# Substitutions in an antibody against a tail assembly chaperone

The target is a tail assembly chaperone, possibly one domain of it: MTSDEDLEYTLESTTRTFTVVLHNAPATKRPYATMAMLPTRAIITECTGGRSPDVNLHGFLILNGKPTKRTTDERFGDVLNPSERMNHAPDWVRDLVADVLAKADGDE

The binder is an antibody variable fragment, with heavy-chain residues marked H: and light-chain residues L:, each chain numbered sequentially from its first residue: VH: EVKLDETGGGLVQPGRPMKLSCVASGFTFPILAANWVRQSPEKGLEWVAQIFDNGDEIETYYSDSVKGRFTISRDDSKSSVYLQMNNLRAEDMGIYYCTSDYGRTDYWGQGTLVTVSA VL: DVVMTQTPLSLPVSLGDQASISCRSSQSLYNSRYGPFLHWYLQKPGQSPKLLIYKVSNRASGVPDRFSGSGSGTDFTLKISRVEAEDLGVYFCSQGHGDSITFGGGTKLEIK

Predicted starting complex, target first:
């Protein structure tokens, strides 16, 4: 093992993860028609390299118009992608991600 | 293809039992909730029973008209839902549908006819 | 129990007409956290009911955009902008709020 004070490397990517508590998020339509999920947390994962972030919403399943204790999730990929064919995220999810990232980039 | 197939209907005398079965095919994950809904000319569509897997236990719910007489159950290894109907009455006659929310639609089977006649 | 009342009971139309079907609940279906769980089904002759609209205004998979739903509180409406022959049958509303599921009595859409 040699001592080396001048290592050569290239940083290939950086990943940031944000855990967001949601207090008044709207119920989602997916993955069900007559059931819904009430989101209470969002996990935002941003990886450098030009991709928009992924979002995983976590929450409680709603059955018969009432929240149950069953948890479920819904994932959206590439949520800042302008292509509507590739980006299925609701507007409020896109707005949330943009706001969280802007605050993280603008705040210390 | 996602399908629900009901079987077990037929002619039954009042006061006798009957068991209905519903087999789900084409689902990629377990059914969370399923319902039995019946249809008659006199009363239209009536919800009968619901079964729900809450993650810890199986919950069951019944309309007041069948409570104590009917039992809904499930066997996830066979992708099946059942309705045990005891002490059948004339007002229980109708087409019985199995229903389940999957994807972005609410699937209904083709129905099975229950006729209650002396 | 929440009673669902549909009007009209029968709706004769000509092909190409707009059709409007009303569903009224005996109790408000308002919920500030999740919205109303009000749905519309079509039962074509000899078939089982099929979901058209879920949660007031969302079209189910494969449902044409000539179908639209609206409403709030106790009053809900299904509209068909241009009726086609395949739209004929009986329309039902349903609600999944509270301890049970209940259905409207149906509206028969038929040709004049």
């Amino acid at each position: 093992m040699t001592s080396d004070e001048d290592l050569e490397y290239t940083l290939e990517s950086t990943t940031r993860t944000f855990t967001v508590v949601l207090h008044n998020a709207p119920a989602t339509k997916r993955p069900y028609a007559t059931m819904a999920m009430l989101p209470t947390r969002a996990i935002i994962t941003e990886c450098t390299g030009g991709r928009s972030p992924d979002v995983n919403l976590h929450g409680f399943l709603i059955l018969n118009g009432k929240p149950t204790k069953r948890t479920t999730d819904e994932r959206f990929g590439d949520v800042l992608n302008p292509s509507e064919r590739m980006n299925h995220a609701p507007d409020w999810v896109r707005d949330l991600v943009a706001d969280v990232l802007a605050k993280a980039d603008g705040d210390e | 293809e996602v399908k629900l197939d009901e079987t077990g209907g037929g002619l039954v005398q009042p006061g006798r039992p009957m068991k209905l079965s519903c087999v789900a095919s084409g689902f990629t994950f377990p059914i969370l909730a399923a319902n039995w809904v019946r249809q008659s000319p006199e009363k239209g569509l009536e919800w009968v029973a619901q079964i729900f897997d809450n993650g810890d236990e199986i919950e069951t719910y019944y309309s007041d008209s069948v409570k104590g007489r009917f039992t809904i159950s499930r066997d996830d290894s066979k992708s099946s839902v059942y309705l045990q109907m005891n002490n059948l009455r004339a007002e229980d006659m109708g087409i019985y549908y199995c229903t389940s929310d999957y994807g972005r639609t609410d699937y209904w089977g083709q129905g099975t006819l229950v006729t209650v006649s002396a | 129990d929440v009673v669902m009342t549909q009007t009209p009971l029968s709706l004769p139309v000509s092909l190409g007409d707009q059709a409007s079907i009303s569903c009224r609940s005996s109790q408000s279906l308002y919920n500030s956290r999740y919205g109303p769980f009000l749905h519309w089904y079509l039962q074509k002759p000899g078939q089982s009911p099929k979901l058209l609209i879920y949660k007031v205004s969302n079209r189910a998979s494969g449902v044409p955009d000539r179908f639209s739903g609206s409403g709030s509180g106790t009053d809900f409406t299904l509209k068909i902008s241009r009726v086609e022959a395949e739209d004929l049958g009986v329309y039902f509303c349903s609600q999944g709020h509270g301890d049970s599921i209940t259905f409207g009595g149906g509206t028969k859409l038929e040709i004049k």

Every structure and every outcome described here is a model's prediction, not an experimental measurement.

1. What might happen if two residues of the third heavy-chain loop are enlarged, H:D101→R and H:T105→Y? The baseline is the starting antibody, whose position on the target is not reliably predicted, so neither old residue has a contact to report. The candidate is predicted to bind worse, and the baseline stays. The new arginine and tyrosine have no dependable contacts either, so the contacts cannot explain the drop.

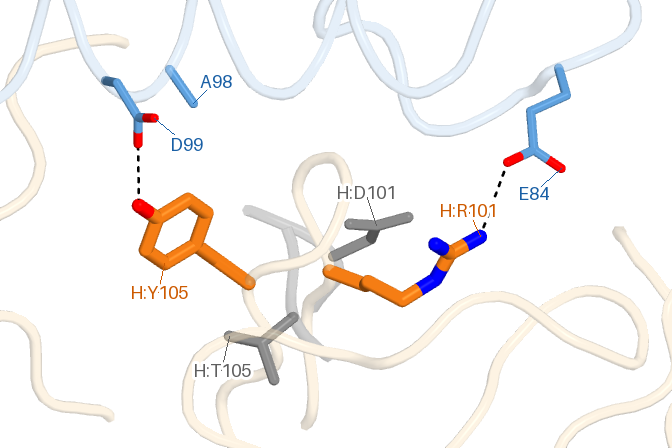
H:D101→R and H:T105→Y, with the old binder laid onto the new position; old side chains are gray, new ones orange, and target residues E84, A98 and D99 blue. Throughout, dashed lines are the polar contacts of just the one model drawn; the text counts only contacts that most of the models share.

2. What if acids are placed in two loops instead, with H:T105→D in the third heavy-chain loop and L:N58→D in the second light-chain loop? Against the same starting antibody, neither old residue has a reliable contact. This pair is expected to help, and the candidate becomes the baseline. L:D58 now forms a salt bridge with the target's K29, while H:D105 only grazes target A33. The opposite charges at L:D58 and K29 probably contribute, though the two substitutions were not separated.

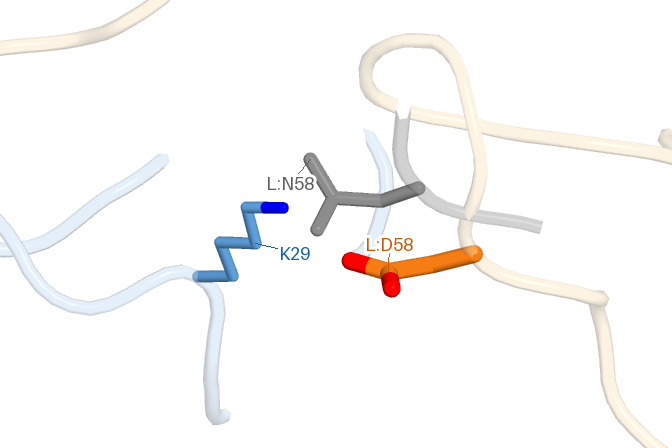
L:N58→D beside target K29.

3. Can the interface absorb four changes: H:F52→A, H:D101→S, H:D106→E and L:F37→E? In the baseline, H:F52 lies against target L61, L63, T68 and R70. H:D101 hydrogen-bonds to T34 and to the backbone of A33, T34 and M35, and H:D106 touches T34. L:F37 sits against T34, M35, A36, I62 and G65. The candidate is predicted to bind far worse, so the baseline stays. Its placement is no longer dependable, leaving no new contacts to compare. Losing two aromatic rings, one of them to a charged residue, is a plausible cause, but the blame cannot be divided.

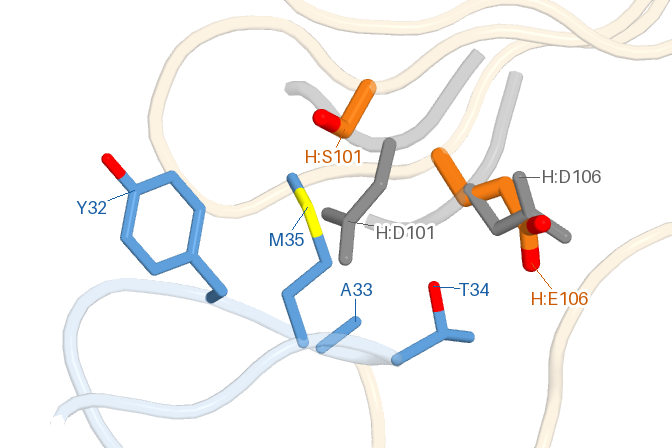
H:D101→S and H:D106→E, laid onto the earlier design's position, with target Y32, A33, T34 and M35.

4. How much depends on the polar residues around the rim? Consider H:Q50→S, H:D106→V, L:K55→F and L:G96→Q. H:Q50 touches target L63 and hydrogen-bonds to N64; H:D106 touches T34. The side chain of L:K55 lies along K29 and bonds to the backbone of Y32, A33 and M35, while L:G96 pairs backbone to backbone with G65. Together the substitutions are expected to hurt, and the baseline is kept. No reliable new contacts emerge. Phenylalanine cannot replace lysine's side-chain hydrogen bonds, which may be part of the loss.

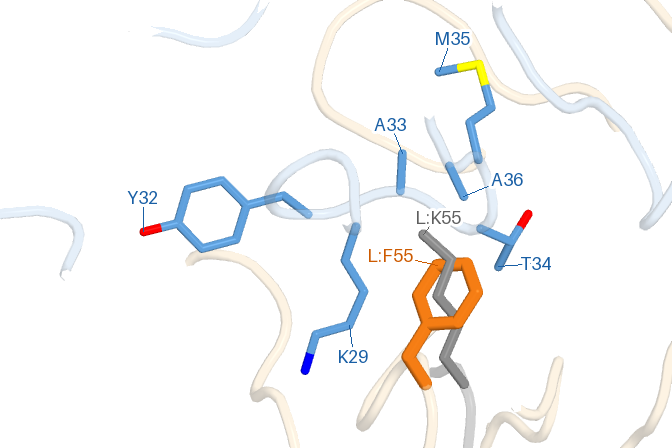
L:K55→F with target K29, Y32, A33, T34, M35 and A36.

5. Would the light chain tolerate L:F37→R, L:Y54→F, L:G96→N and L:G98→L at once? L:F37 still covers target T34, M35, A36, I62 and G65, and L:Y54, a framework residue, rests on A33. The two glycines, in the third loop, pair through their backbones with G65 and N64 respectively. This candidate is predicted to bind far worse and is set aside. Its placement is unsettled, so there are no new contacts to trust. A positive charge where a ring met nonpolar residues is one likely problem among four changes.

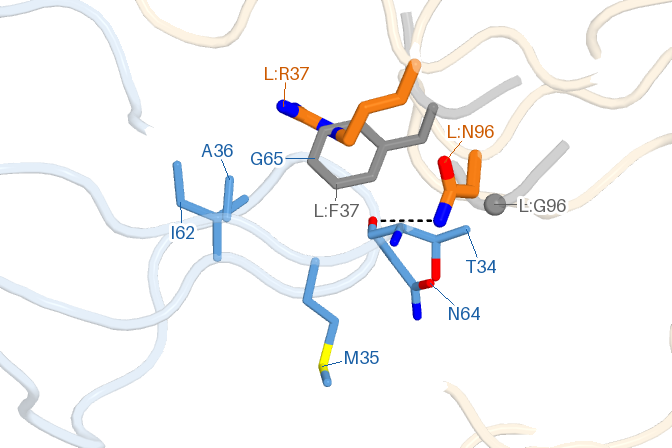
L:F37→R and L:G96→N with target T34, M35, A36, I62, N64 and G65.

6. What do smaller steps do: L:S57→R in the second light-chain loop and L:G98→A in the third? L:S57 has no lasting contact with the target, while L:G98 pairs backbone to backbone with N64. The candidate is expected neither to help nor to hurt noticeably, and the baseline stays. L:R57 also finds no lasting contact, and L:A98 merely brushes N64. The weakened pairing at N64 seems to matter little in this setting.

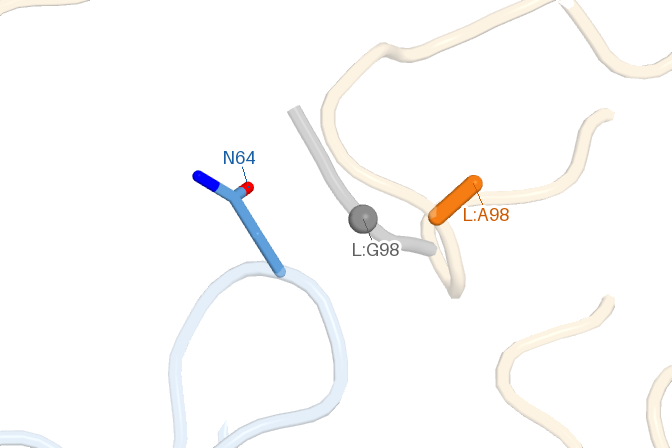
L:G98→A beside target N64.

7. Is there room for a larger nonpolar side chain at H:A33→L, in the first heavy-chain loop, together with L:G96→N? H:A33 touches target L63, and L:G96 has its backbone pairing with G65. The pair is predicted to bind better and becomes the baseline. H:L33 reaches both M35 and L63, while the side chain of L:N96 hydrogen-bonds to the backbone of T34. Elsewhere, L:Y34 gains a bond to the backbone of G65 but leaves L38 and P67. Greater nonpolar contact from leucine probably helps, alongside an undetermined share from asparagine.

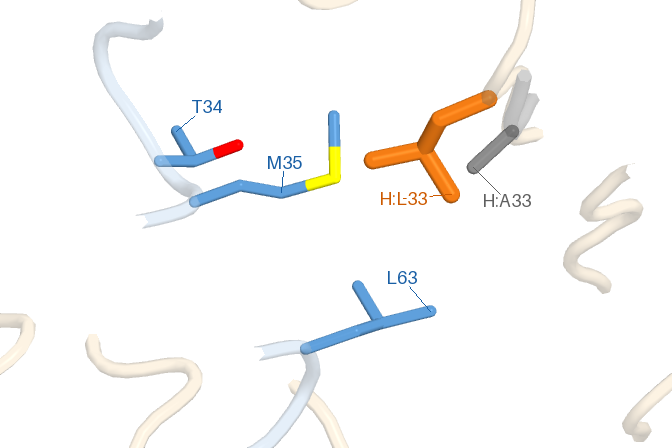
H:A33→L with target T34, M35 and L63.

8. Can the new baseline take H:F52→N, H:D105→Y, L:F37→I and L:N96→D? H:F52 covers target L61, L63, T68 and R70, and H:D105 grazes A33. L:F37 lies against A36, I62 and G65, and L:N96 bonds to the backbone of T34. The candidate is predicted to bind far worse, so it goes no further. No dependable contacts remain to describe. Replacing the H:F52 ring with a small polar group may be costly, but four changes arrived together.

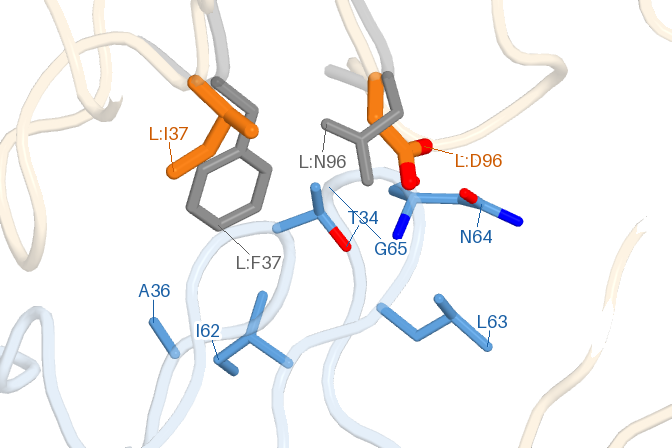
L:F37→I and L:N96→D, laid onto the earlier design's position, with target T34, A36, I62, L63, N64 and G65.

9. What follows from H:G55→A, H:G103→K, H:D106→Q and L:H97→G? H:G55 grazes target R70, and H:G103 pairs backbone to backbone with A33. H:D106 touches T34, and L:H97 pairs through its backbone with G65. This combination is expected to help and becomes the baseline. H:A55 now rests on K69, H:K103 keeps its backbone pairing, H:Q106 touches A33 and T34 lightly, and L:G97 does the same with N64 and G65. Nearby, H:N54 gains a bond to the backbone of K69, while H:D101 loses its bonds to the backbone of A33 and M35. With gains and losses mixed, no single cause stands out.

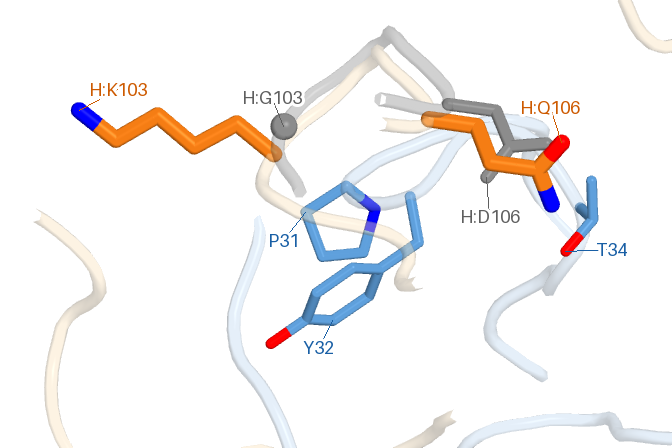
H:G103→K and H:D106→Q with target P31, Y32 and T34.

10. Do two light-chain changes, L:P36→T in the first loop and L:Y54→Q in the framework, alter the balance? L:P36 has no lasting target contact, and L:Y54 rests on A33. The candidate is predicted to bind better and becomes the baseline. L:T36 still lacks a lasting contact, and L:Q54 still rests on A33. H:R104 gains a side-chain bond to the backbone of R30, but H:K103 loses its pairing with A33. These shifts do not clearly explain the improvement.

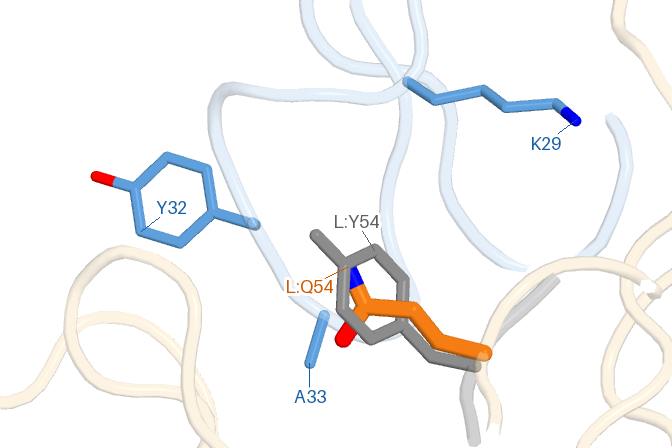
L:Y54→Q with target K29, Y32 and A33.

11. Does the light chain need exactly a phenylalanine and an acid here? Try L:F37→Y and L:D58→L. L:F37 covers target T34, M35, A36 and I62, and L:D58 has its salt bridge with K29. The pair is expected to leave binding about the same, so the baseline remains. L:Y37 keeps A36 and I62 but drops T34 and M35, while L:L58 still lies against K29 without the salt bridge. Tyrosine preserves an aromatic ring, which may be why the change is tolerated.

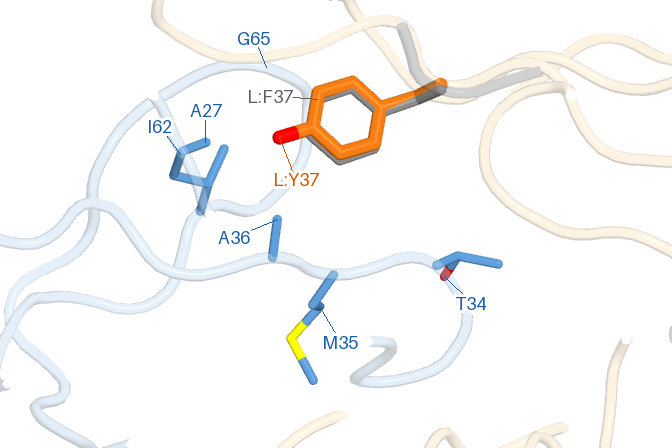
L:F37→Y with target A27, T34, M35, A36, I62 and G65.

12. What if a long arginine is cut back to nothing, L:R33→G, while H:Q106→E adds a charge? L:R33 uses its side chain to bond to the backbone of target H23, pairs through its own backbone with A27 and lies against L38. H:Q106 lightly touches A33 and T34. Predicted binding is essentially unchanged, and the baseline stays. L:G33 only brushes A27, whereas H:E106 touches the same residues as before. New bonds from H:D101 to the backbone of M35 and from L:N31 to that of G65 may offset the losses.

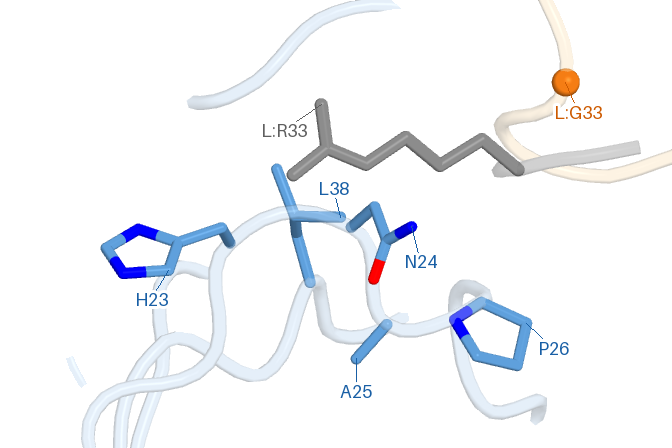
L:R33→G with target H23, N24, A25, P26 and L38.

13. Could bulk replace polarity across the light chain, with L:R33→Y, L:F37→W, L:K55→V and L:G98→S? L:R33 and L:F37 have the contacts just described for the baseline. The side chain of L:K55 bonds to the backbone of target K29, Y32, A33 and M35 and touches K29 and T34; its backbone also bonds to K29. L:G98 grazes N64 and G65. The candidate is predicted to bind far worse and is dropped. L:Y33 keeps only L38, and L:V55 only K29, while L:W37 retains the old ring's contacts and adds G65. L:S98 pairs with N64 and touches K66. Valine's inability to make lysine's side-chain hydrogen bonds is a likely contributor, though not an isolated one.

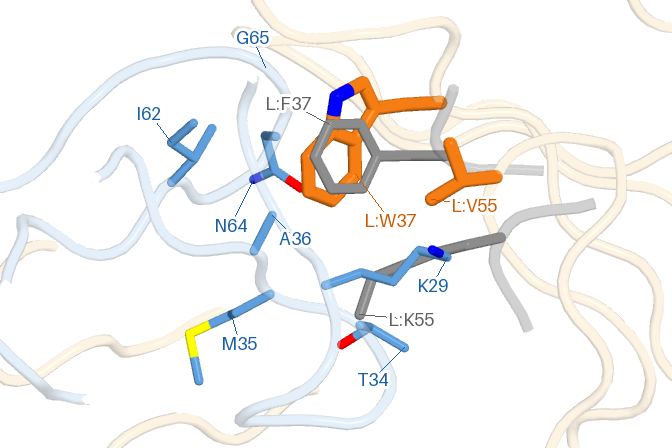
L:F37→W and L:K55→V with target K29, T34, M35, A36, I62, N64 and G65.

14. Is an arginine useful beside another arginine? Test H:R104→P with L:D58→N. H:R104 bonds to the backbone of target R30 and touches it, despite the like charges, and L:D58 holds K29 by a salt bridge. The candidate is expected to perform about the same, leaving the baseline in place. H:P104 lightly touches R30, P31, Y32 and A33, and L:N58 stays against K29. Removing the like charge near R30 may compensate for the lost bonds.

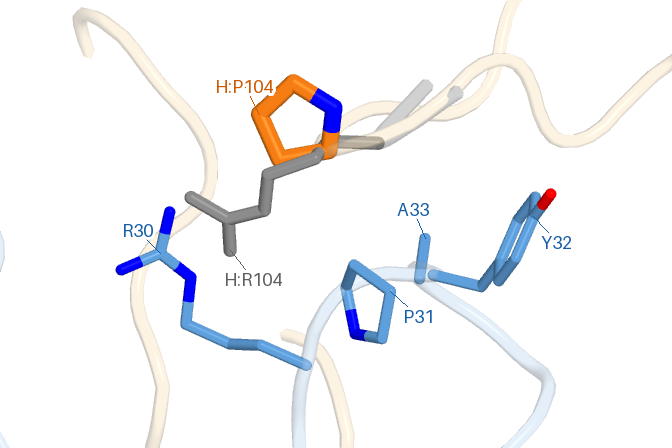
H:R104→P with target R30, P31, Y32 and A33.

15. What does the second heavy-chain loop lose with H:F52→G, when L:G97→S comes along? H:F52 rests on target L63, T68 and R70, and L:G97 grazes N64 and G65. The pair is predicted to bind far worse, so the baseline holds. The placement becomes unreliable, with no new contacts to read. Glycine has no side chain to replace the ring, which is the more plausible source of the loss.

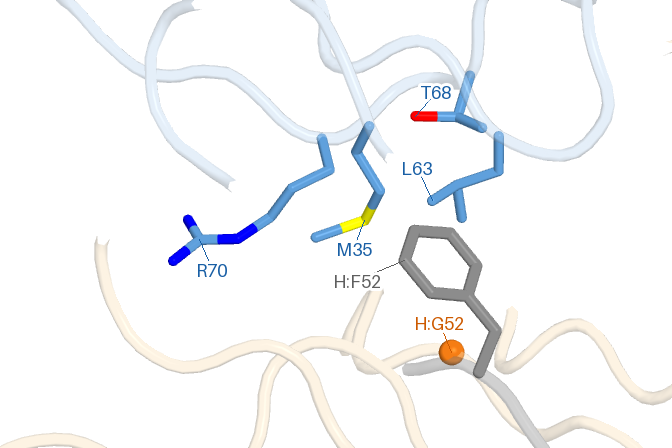
H:F52→G with target M35, L63, T68 and R70.

16. Would leucine serve where glycine was tried, in H:F52→L, with L:K55→S alongside? H:F52 covers target L63, T68 and R70. L:K55 has its bonds to the backbone of K29, Y32, A33 and M35, plus contact with K29 and T34. The candidate is expected to hurt, and the baseline stays. H:L52 keeps only L63, and L:S55 only K29. Both the smaller nonpolar surface and the missing lysine bonds could contribute.

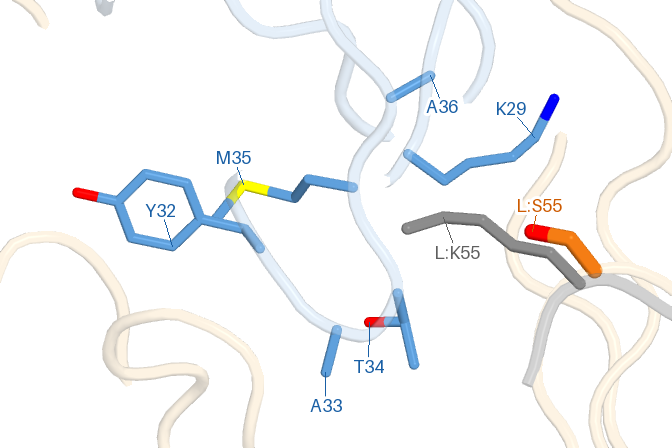
L:K55→S with target K29, Y32, A33, T34, M35 and A36.

17. Finally, can a small polar residue stand in for the light-chain ring, in L:F37→S with L:G97→A? L:F37 covers target T34, M35, A36 and I62; L:G97 lightly touches N64 and G65. The pair is predicted to bind worse, and the baseline is retained. L:S37 has no lasting contact, while L:A97 keeps the glycine's light ones. Loss of the nonpolar ring is therefore the likelier cause, though the two changes were not tested apart.

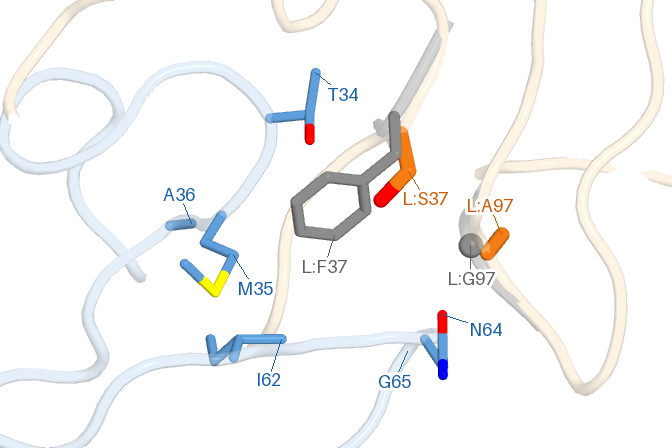
L:F37→S and L:G97→A with target T34, M35, A36, I62, N64 and G65.

The overall best is the candidate from paragraph 10, predicted to bind far better than the starting antibody. Its modelled interface is only moderately certain: VH: EVKLDETGGGLVQPGRPMKLSCVASGFTFPILLANWVRQSPEKGLEWVAQIFDNADEIETYYSDSVKGRFTISRDDSKSSVYLQMNNLRAEDMGIYYCTSDYKRDQYWGQGTLVTVSA VL: DVVMTQTPLSLPVSLGDQASISCRSSQSLYNSRYGTFLHWYLQKPGQSPKLLIQKVSDRASGVPDRFSGSGSGTDFTLKISRVEAEDLGVYFCSQNGGDSITFGGGTKLEIK

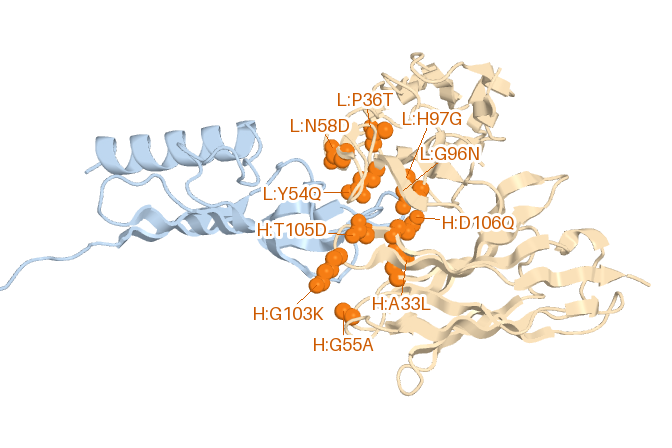
The whole final complex, with the target pale blue, the binder pale orange and the side chains that differ from the start shown as orange spheres.

What does this target want from a binder? The predictions favor an aromatic ring at H:52, against target L63, T68 and R70: alanine, asparagine, glycine and leucine all appear in losing candidates. They also favor phenylalanine at L:37, over T34, M35, A36 and I62. Tyrosine is tolerated there, tryptophan remains unresolved, and charged, small polar or merely aliphatic replacements are best avoided. Leucine at H:33 suits the nonpolar M35 and L63.

Lysine at L:55 looks valuable for its bonds to the target's backbone from K29 to M35; phenylalanine, valine and serine all accompany losses. Aspartate at H:101 bonds to T34 and its backbone, and neither arginine nor serine fares well, though always in company. Asparagine at L:96 can bond to the backbone of T34, but its record is mixed across combinations.

Acids suit the basic edge: H:D53 meets R70, H:D56 meets K69, and L:D58 meets K29. The last is helpful rather than essential, since leucine and asparagine are tolerated. L:R33 and H:R104 also look replaceable, by glycine and proline respectively. The safest course is to keep the two rings and the lysine, and to vary the positions around them one at a time, because most of these lessons come from substitutions made together.